# Reading the interface between a minibinder and an archaeal histone

The starting design is an 88-residue minibinder that lays two helices against its target, archaeal histone HAN1 subunit A. All structures and binding outcomes here are computed, not measured.

Target sequence: MVELSISACERLIKKGGGERVSKEAAEELAKILEEIGVDISKQASTMALHAKRKTVKADDIRLASKI

Starting design: SPSPPPGSPADRSRQEALRGNAELRRAARDMRAKIRRALRETQRELENPPGGARQALQEQEQRYKRWARRFTRFIRILEKDRRAIEAQ

Predicted starting complex, target first:
Amino acid sequence: MVELSISACERLIKKGGGERVSKEAAEELAKILEEIGVDISKQASTMALHAKRKTVKADDIRLASKI
Amino acid sequence: SPSPPPGSPADRSRQEALRGNAELRRAARDMRAKIRRALRETQRELENPPGGARQALQEQEQRYKRWARRFTRFIRILEKDRRAIEAQ
Repeated sequence: MVELSISACERLIKKGGGERVSKEAAEELAKILEEIGVDISKQASTMALHAKRKTVKADDIRLASKI
Repeated sequence: SPSPPPGSPADRSRQEALRGNAELRRAARDMRAKIRRALRETQRELENPPGGARQALQEQEQRYKRWARRFTRFIRILEKDRRAIEAQ
């Protein structure tokens, strides 16, 4: 089950230039964003833990999101 | 469905949808290429990993493989959408 709103993903695709957006495409984008977001969050939480913090900071997210 | 006459409002809407679809496919392919490049770099490091880094690098490798597969699936869906637009 995807936590992100499919309607929000439809709006994102339309902002990216996709005037006609299938529900399937919006669902797949939602899955991509959720999977990547969770993976980044897990890494950022590990970084905070290694720094002896319970709070995930923006810098943790930035470092975890580098490709 | 028959294609709308060239120059009609419906044809312009169809052409705009095709342009948007192409931009999304290009963006998705560009991101997948970045992920695949990062994957190759990770695999290179796994040939001689720094001390203690092997498991983290293996997890990173699997993560990039999953991300690339998701983008591949997204691109295939966009290609299906393009064909549906072209058939209108």

The binder's second helix sets W67, F71 and F74 on a nonpolar patch formed by target A25, L29, I32 and I36, flanked by salt bridges. Its first helix passes the target's G17–S22 loop. Residues belong to the binder unless marked as the target's, and each trial is compared with the parent, the best design so far.

## The central patch and its rim

Problem 1. F74 rests on target A25, E28, L29 and I32, and D81 hydrogen-bonds to target S22. Does F74I with D81G favour or disfavour predicted binding?

Solution. It disfavours it, and no reliable pose emerges. Isoleucine probably covers less of the patch, while glycine has no side chain for hydrogen bonding.

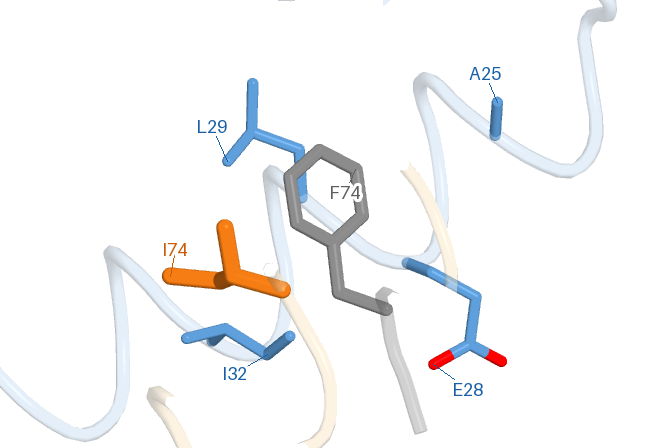
F74I beside target A25, E28, L29 and I32, with the old side chain gray, the new one orange and target residues blue. Dashes in these pictures mark polar contacts in a single prediction; the text goes by what most predictions agree on, which may be fewer bonds.

Problem 2. L24 touches target G16, and R73 forms a salt bridge with target E28. Do L24A and R73H make a weaker predicted binder?

Solution. Yes, weaker, with no dependable placement. Both shorter side chains may fail to reach their partners.

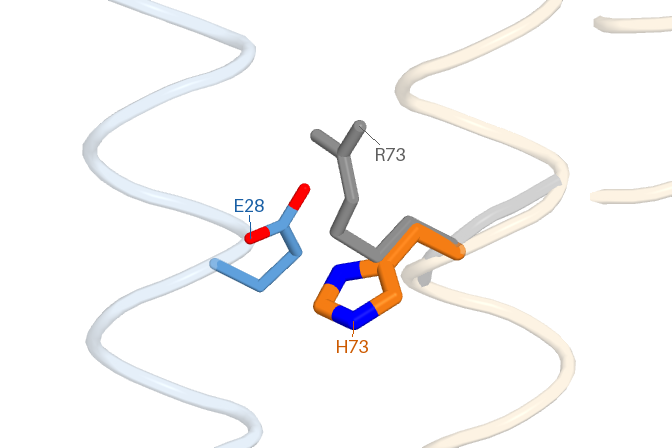
R73H beside target E28.

Problem 3. E23 grazes target G16, and I77 lies against target E24, A25 and E28. Is E23K with I77Y enhancing, neutral or detrimental for modelled affinity?

Solution. Detrimental. The pose is uncertain, but tyrosine may be too bulky so near the target's helix.

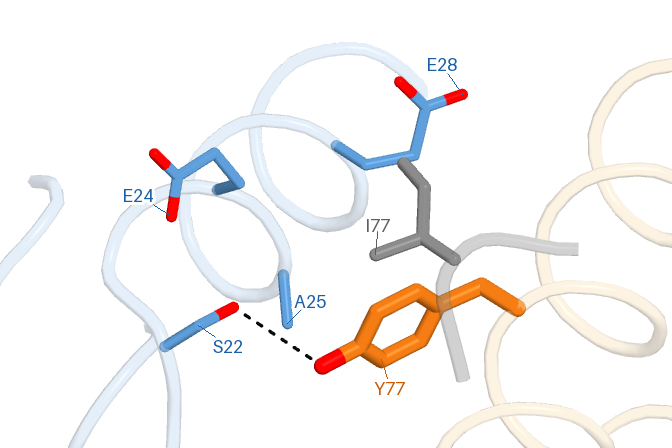
I77Y beside target S22, E24, A25 and E28.

Problem 4. F74M and I77H replace neighbours that share target A25 and E28. Would dropping this variant mean missing a better predicted binder?

Solution. No, predicted binding declines. No clear pose results; flexible methionine and polar histidine may fit this surface poorly.

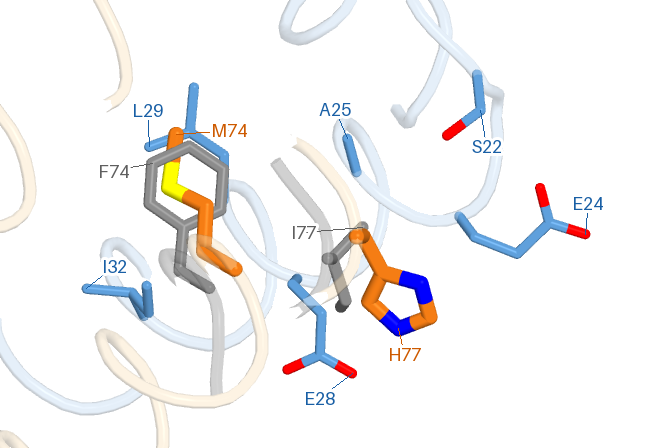
F74M and I77H beside target S22, E24, A25, E28, L29 and I32.

Problem 5. E23R reverses a charge near target G16, and I77A trims the side chain on target E24, A25 and E28. Does the pair favour or disfavour predicted binding?

Solution. It favours it greatly and becomes the parent. R23 only brushes target G16 and G17, while A77 keeps target E24 and A25. D81 gains a backbone hydrogen bond to target S22 and I85 meets target R20, though R70 and R73 lose their bridges to target E28. Alanine may let the helix settle closer, but neither mutation is tested alone.

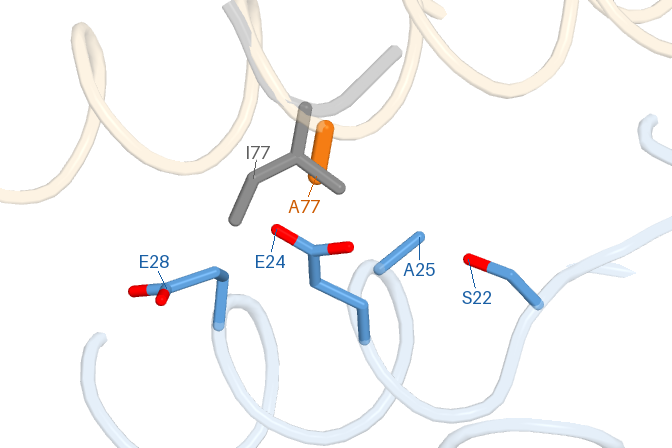
I77A beside target S22, E24, A25 and E28.

## The target's loop and the flanking contacts

Problem 6. L24 now lies on target G16 and G18, and I85 on target R20. Do L24E and I85Q weaken predicted binding?

Solution. Yes, severely, leaving no trustworthy pose. Polar replacements probably suit these packing sites poorly.

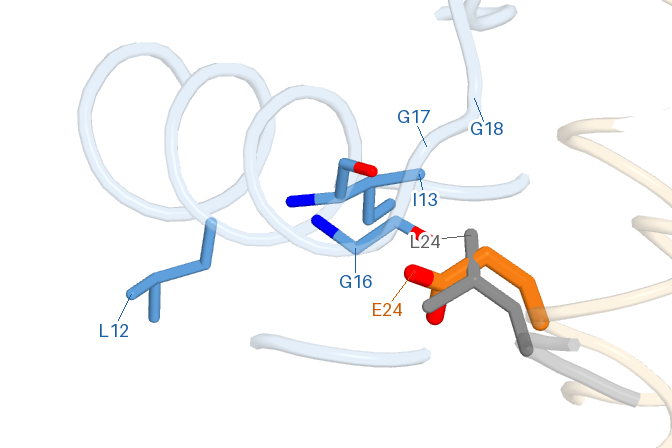
L24E beside target L12, I13 and G16–G18.

Problem 7. K34 skims target I67, and I85 leans on target R20. Classify the effect of K34M with I85N on computed affinity.

Solution. Strongly detrimental, with placement unresolved. Another polar residue at position 85 may be responsible, though K34M could contribute.

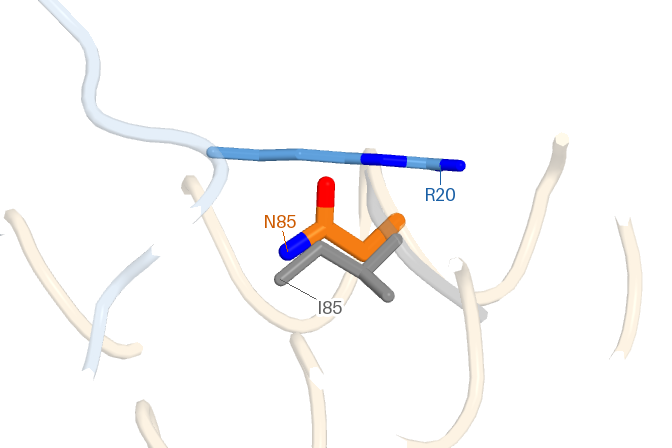
I85N beside target R20.

Problem 8. E41, in the first helix, has no steady partner, and A77 touches target E24 and A25. Would skipping E41R with A77V forfeit a better predicted binder?

Solution. No, predicted binding is about the same, so the parent stays. R41 hydrogen-bonds to the backbone of target I67 and V77 keeps alanine's partners. Losses elsewhere, including the hydrogen bond from S13 to target R20, may offset the gain.

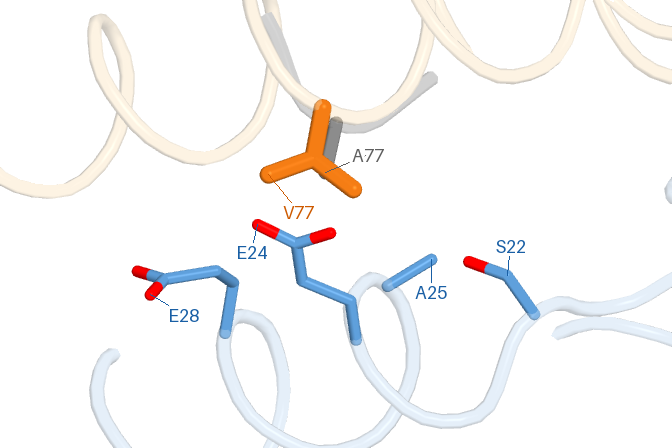
A77V beside target S22, E24, A25 and E28.

Problem 9. S13 hydrogen-bonds to target R20, and D81 to both side chain and backbone of target S22. Do S13A and D81S favour or disfavour predicted binding?

Solution. They disfavour it sharply. A13 loses its hydrogen bond, and S81 keeps only the side-chain one. The hold on the loop probably loosens.

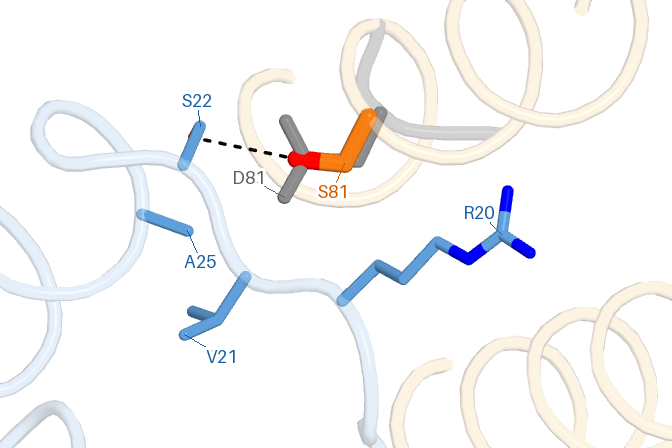
D81S beside target R20, V21, S22 and A25.

Problem 10. R14 grazes target R20, while R70 bridges to target E35 but lies against positive target K31. Are R14A and R70L expected to weaken binding?

Solution. Yes, greatly. A14 remains peripheral and L70 rests on target I32 and E35, while F74 loses target A25 and A77 loses target E24. Shifted packing and the missing bridge may outweigh any relief from repulsion.

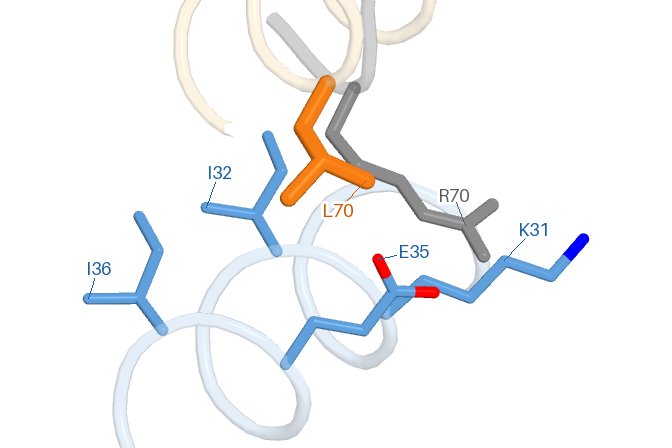
R70L beside target K31, I32, E35 and I36.

Problem 11. L24 covers target G16 and G18, and K80 pairs with target E24. Is L24A with K80R enhancing, neutral or detrimental for predicted affinity?

Solution. Highly detrimental. Neither new residue holds a steady contact. Alanine seems too short, and arginine preserves the charge without preserving the salt bridge.

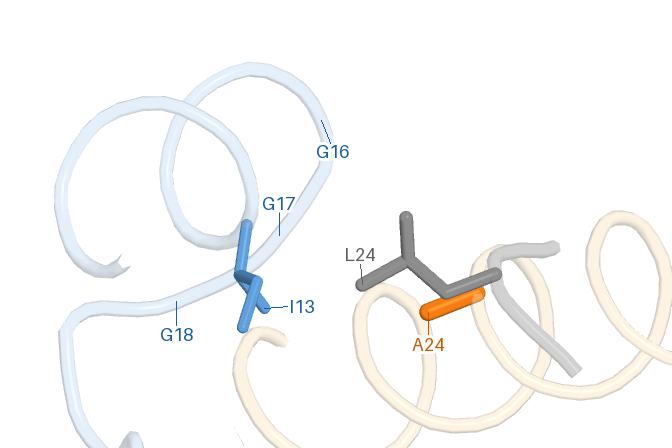
L24A beside target I13 and G16–G18.

Problem 12. E16Y removes a like charge near target E19, and L24S replaces the leucine on target G16 and G18. Would discarding them lose a better predicted binder?

Solution. No, predicted binding falls steeply. Y16 merely skims target G17 and E19, as S24 does target I13 and G16. Lost nonpolar packing is a plausible cause.

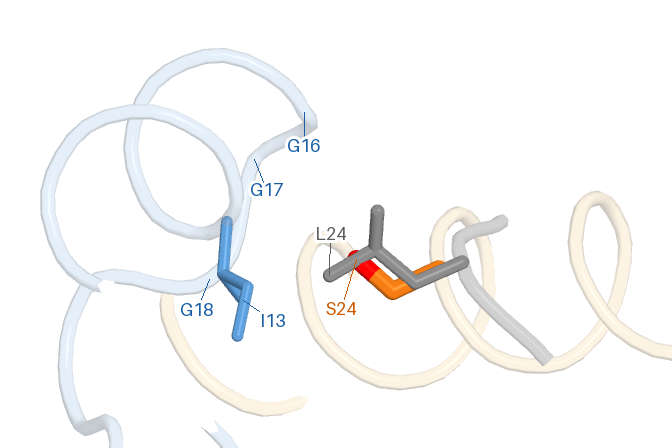
L24S beside target I13 and G16–G18.

Problem 13. G20 lightly touches target G17 and G18, and Y64 brushes target K66 and I67. Do G20H and Y64I favour or disfavour modelled binding?

Solution. They disfavour it heavily, and the pose is unreliable. Histidine may crowd the loop where glycine leaves room.

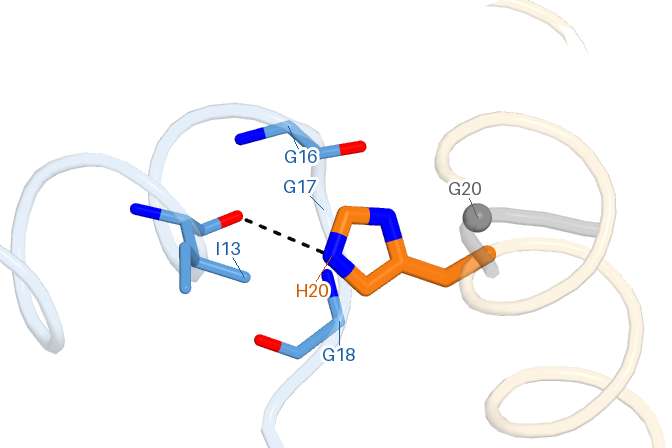
G20H beside target I13 and G16–G18.

## The charged edges and their neighbours

Problem 14. R23 grazes target G16 and G17, and R70 bridges to target E35 beside target K31. Do R23Q and R70K make a weaker predicted binder?

Solution. Yes, much weaker. Without a credible pose, contacts cannot explain the drop.

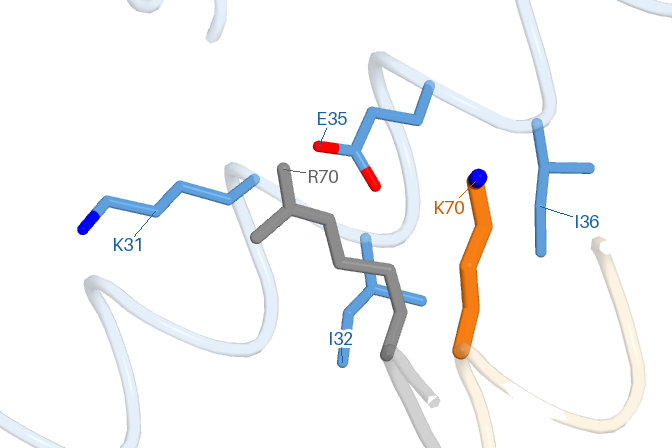
R70K beside target K31, I32, E35 and I36.

Problem 15. R14 just reaches target R20, as L78 does target A25. Classify the effect of R14D with L78I on predicted affinity.

Solution. Detrimental. D14 gains a salt bridge to target R20, but I78 has no steady contact and A77 loses target E24. L24 also shifts from target G16 to I13. Altered packing may cost more than the bridge supplies.

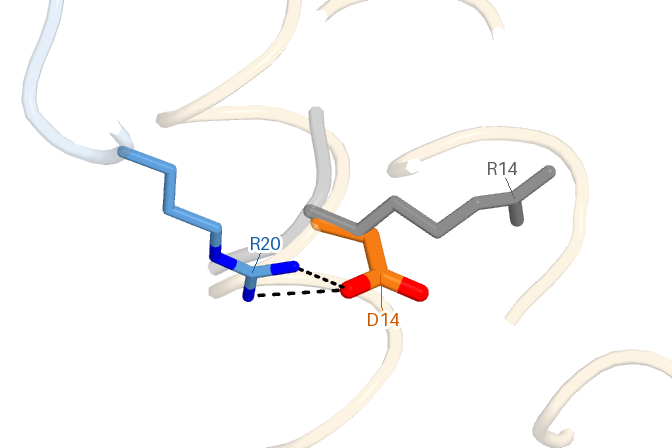
R14D beside target R20.

Problem 16. E16 sits near negative target E19, and terminal Q88 hydrogen-bonds to target R20. Would leaving out E16R with Q88E mean missing a better predicted binder?

Solution. Yes, predicted binding improves, and this becomes the parent. R16 bridges to target E19 and E88 to target R20. Matching the loop's charges probably outweighs the packing lost by L24 on target G16 and I85 on target R20.

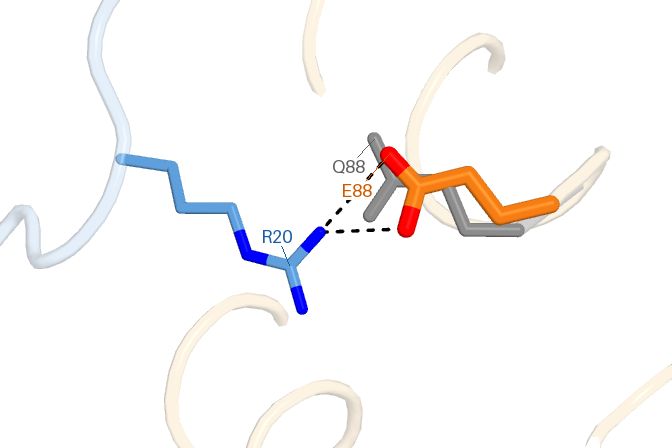
Q88E beside target R20.

Problem 17. L24 rests on target G18, and R70 still contacts target K31 and E35. Do L24V and R70G favour or disfavour predicted binding?

Solution. They favour it, and both carry forward. V24 meets target I13, G70 hardly reaches target I32, and R73 regains its bridge to target E28, although F74 loses target I32 and W67 loses target I67. Keeping position 24 nonpolar while removing repulsion from target K31 may explain the gain.

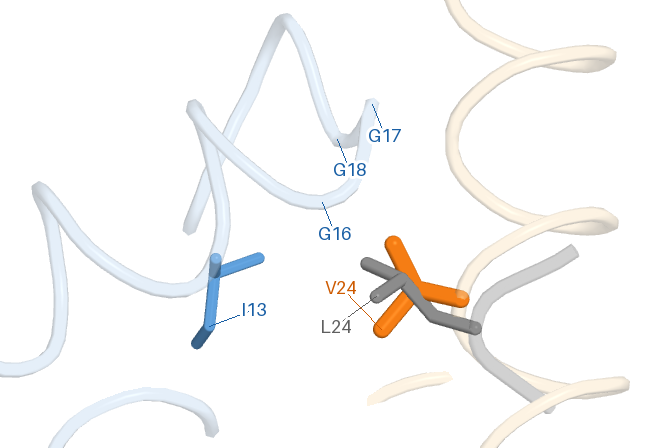
L24V beside target I13 and G16–G18.

## The target's helix from I32 to Q43

Problem 18. R63 lies along target D39 and hydrogen-bonds to target Q43, while Y64 rests on target I67. Do R63T and Y64M weaken predicted binding?

Solution. Yes. T63 retains only target D39, while M64 and K34 lose their packing on target I67. This end probably benefits from the reach of arginine and tyrosine.

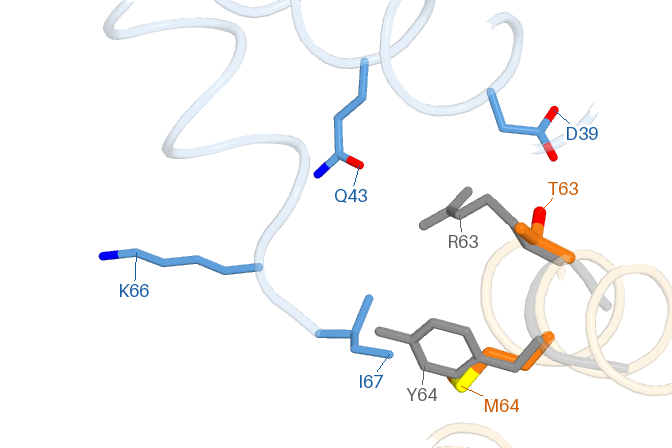
R63T and Y64M beside target D39, Q43, K66 and I67.

Problem 19. R16 now only brushes target E19, and F71 covers target I32 and I36. Is R16H with F71V enhancing, neutral or detrimental for computed affinity?

Solution. Detrimental. H16 hydrogen-bonds to target E19, but V71 scarcely reaches target I32 and loses target I36. Removing the ring likely leaves a gap.

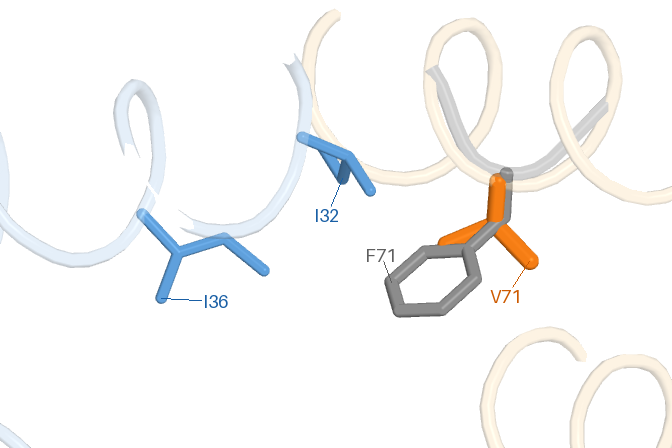
F71V beside target I32 and I36.

## The whole interface

The best design comes from trial 17 and is predicted to bind far better than the start. It carries E16R, E23R, L24V, R70G, I77A and Q88E.

Final sequence: SPSPPPGSPADRSRQRALRGNARVRRAARDMRAKIRRALRETQRELENPPGGARQALQEQEQRYKRWARGFTRFIRALEKDRRAIEAE

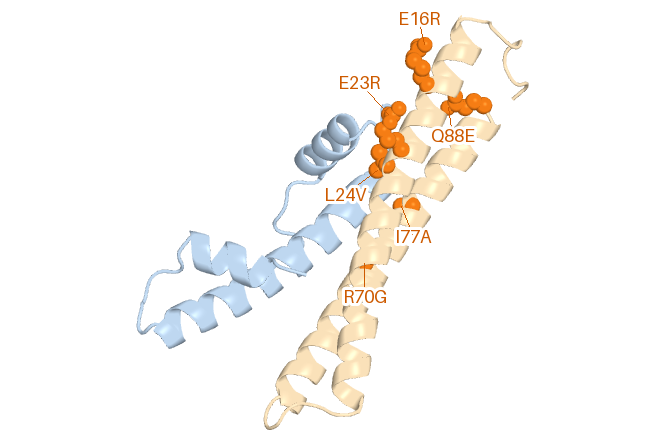
The final complex, with the target pale blue, the binder pale orange and side chains that differ from the start as orange spheres.

Because mutations come in pairs, preferences at single positions are inferences. The predictions favour an aromatic core of W67, F71 and F74 on the target's nonpolar patch, a small residue at 77, and valine or leucine at 24 near target I13. Around the core, they favour R63, R66, R73 and K80 facing target D39, E35, E28 and E24, with K34 and Y64 on target I67. At the loop, they favour D81 hydrogen-bonded to target S22, with nonpolar I85 and acidic E88 both meeting target R20 in the final model. Arginines at 16 and 23 and glycine at 70 accompany gains, though they end with little direct contact.

The predictions disfavour variants that remove the rings at 71 or 74, put bulky residues at 20 or 77, make 24 tiny or polar, make 85 polar, or shorten D81. They also suggest that a new salt bridge or hydrogen bond does not reliably repay lost packing.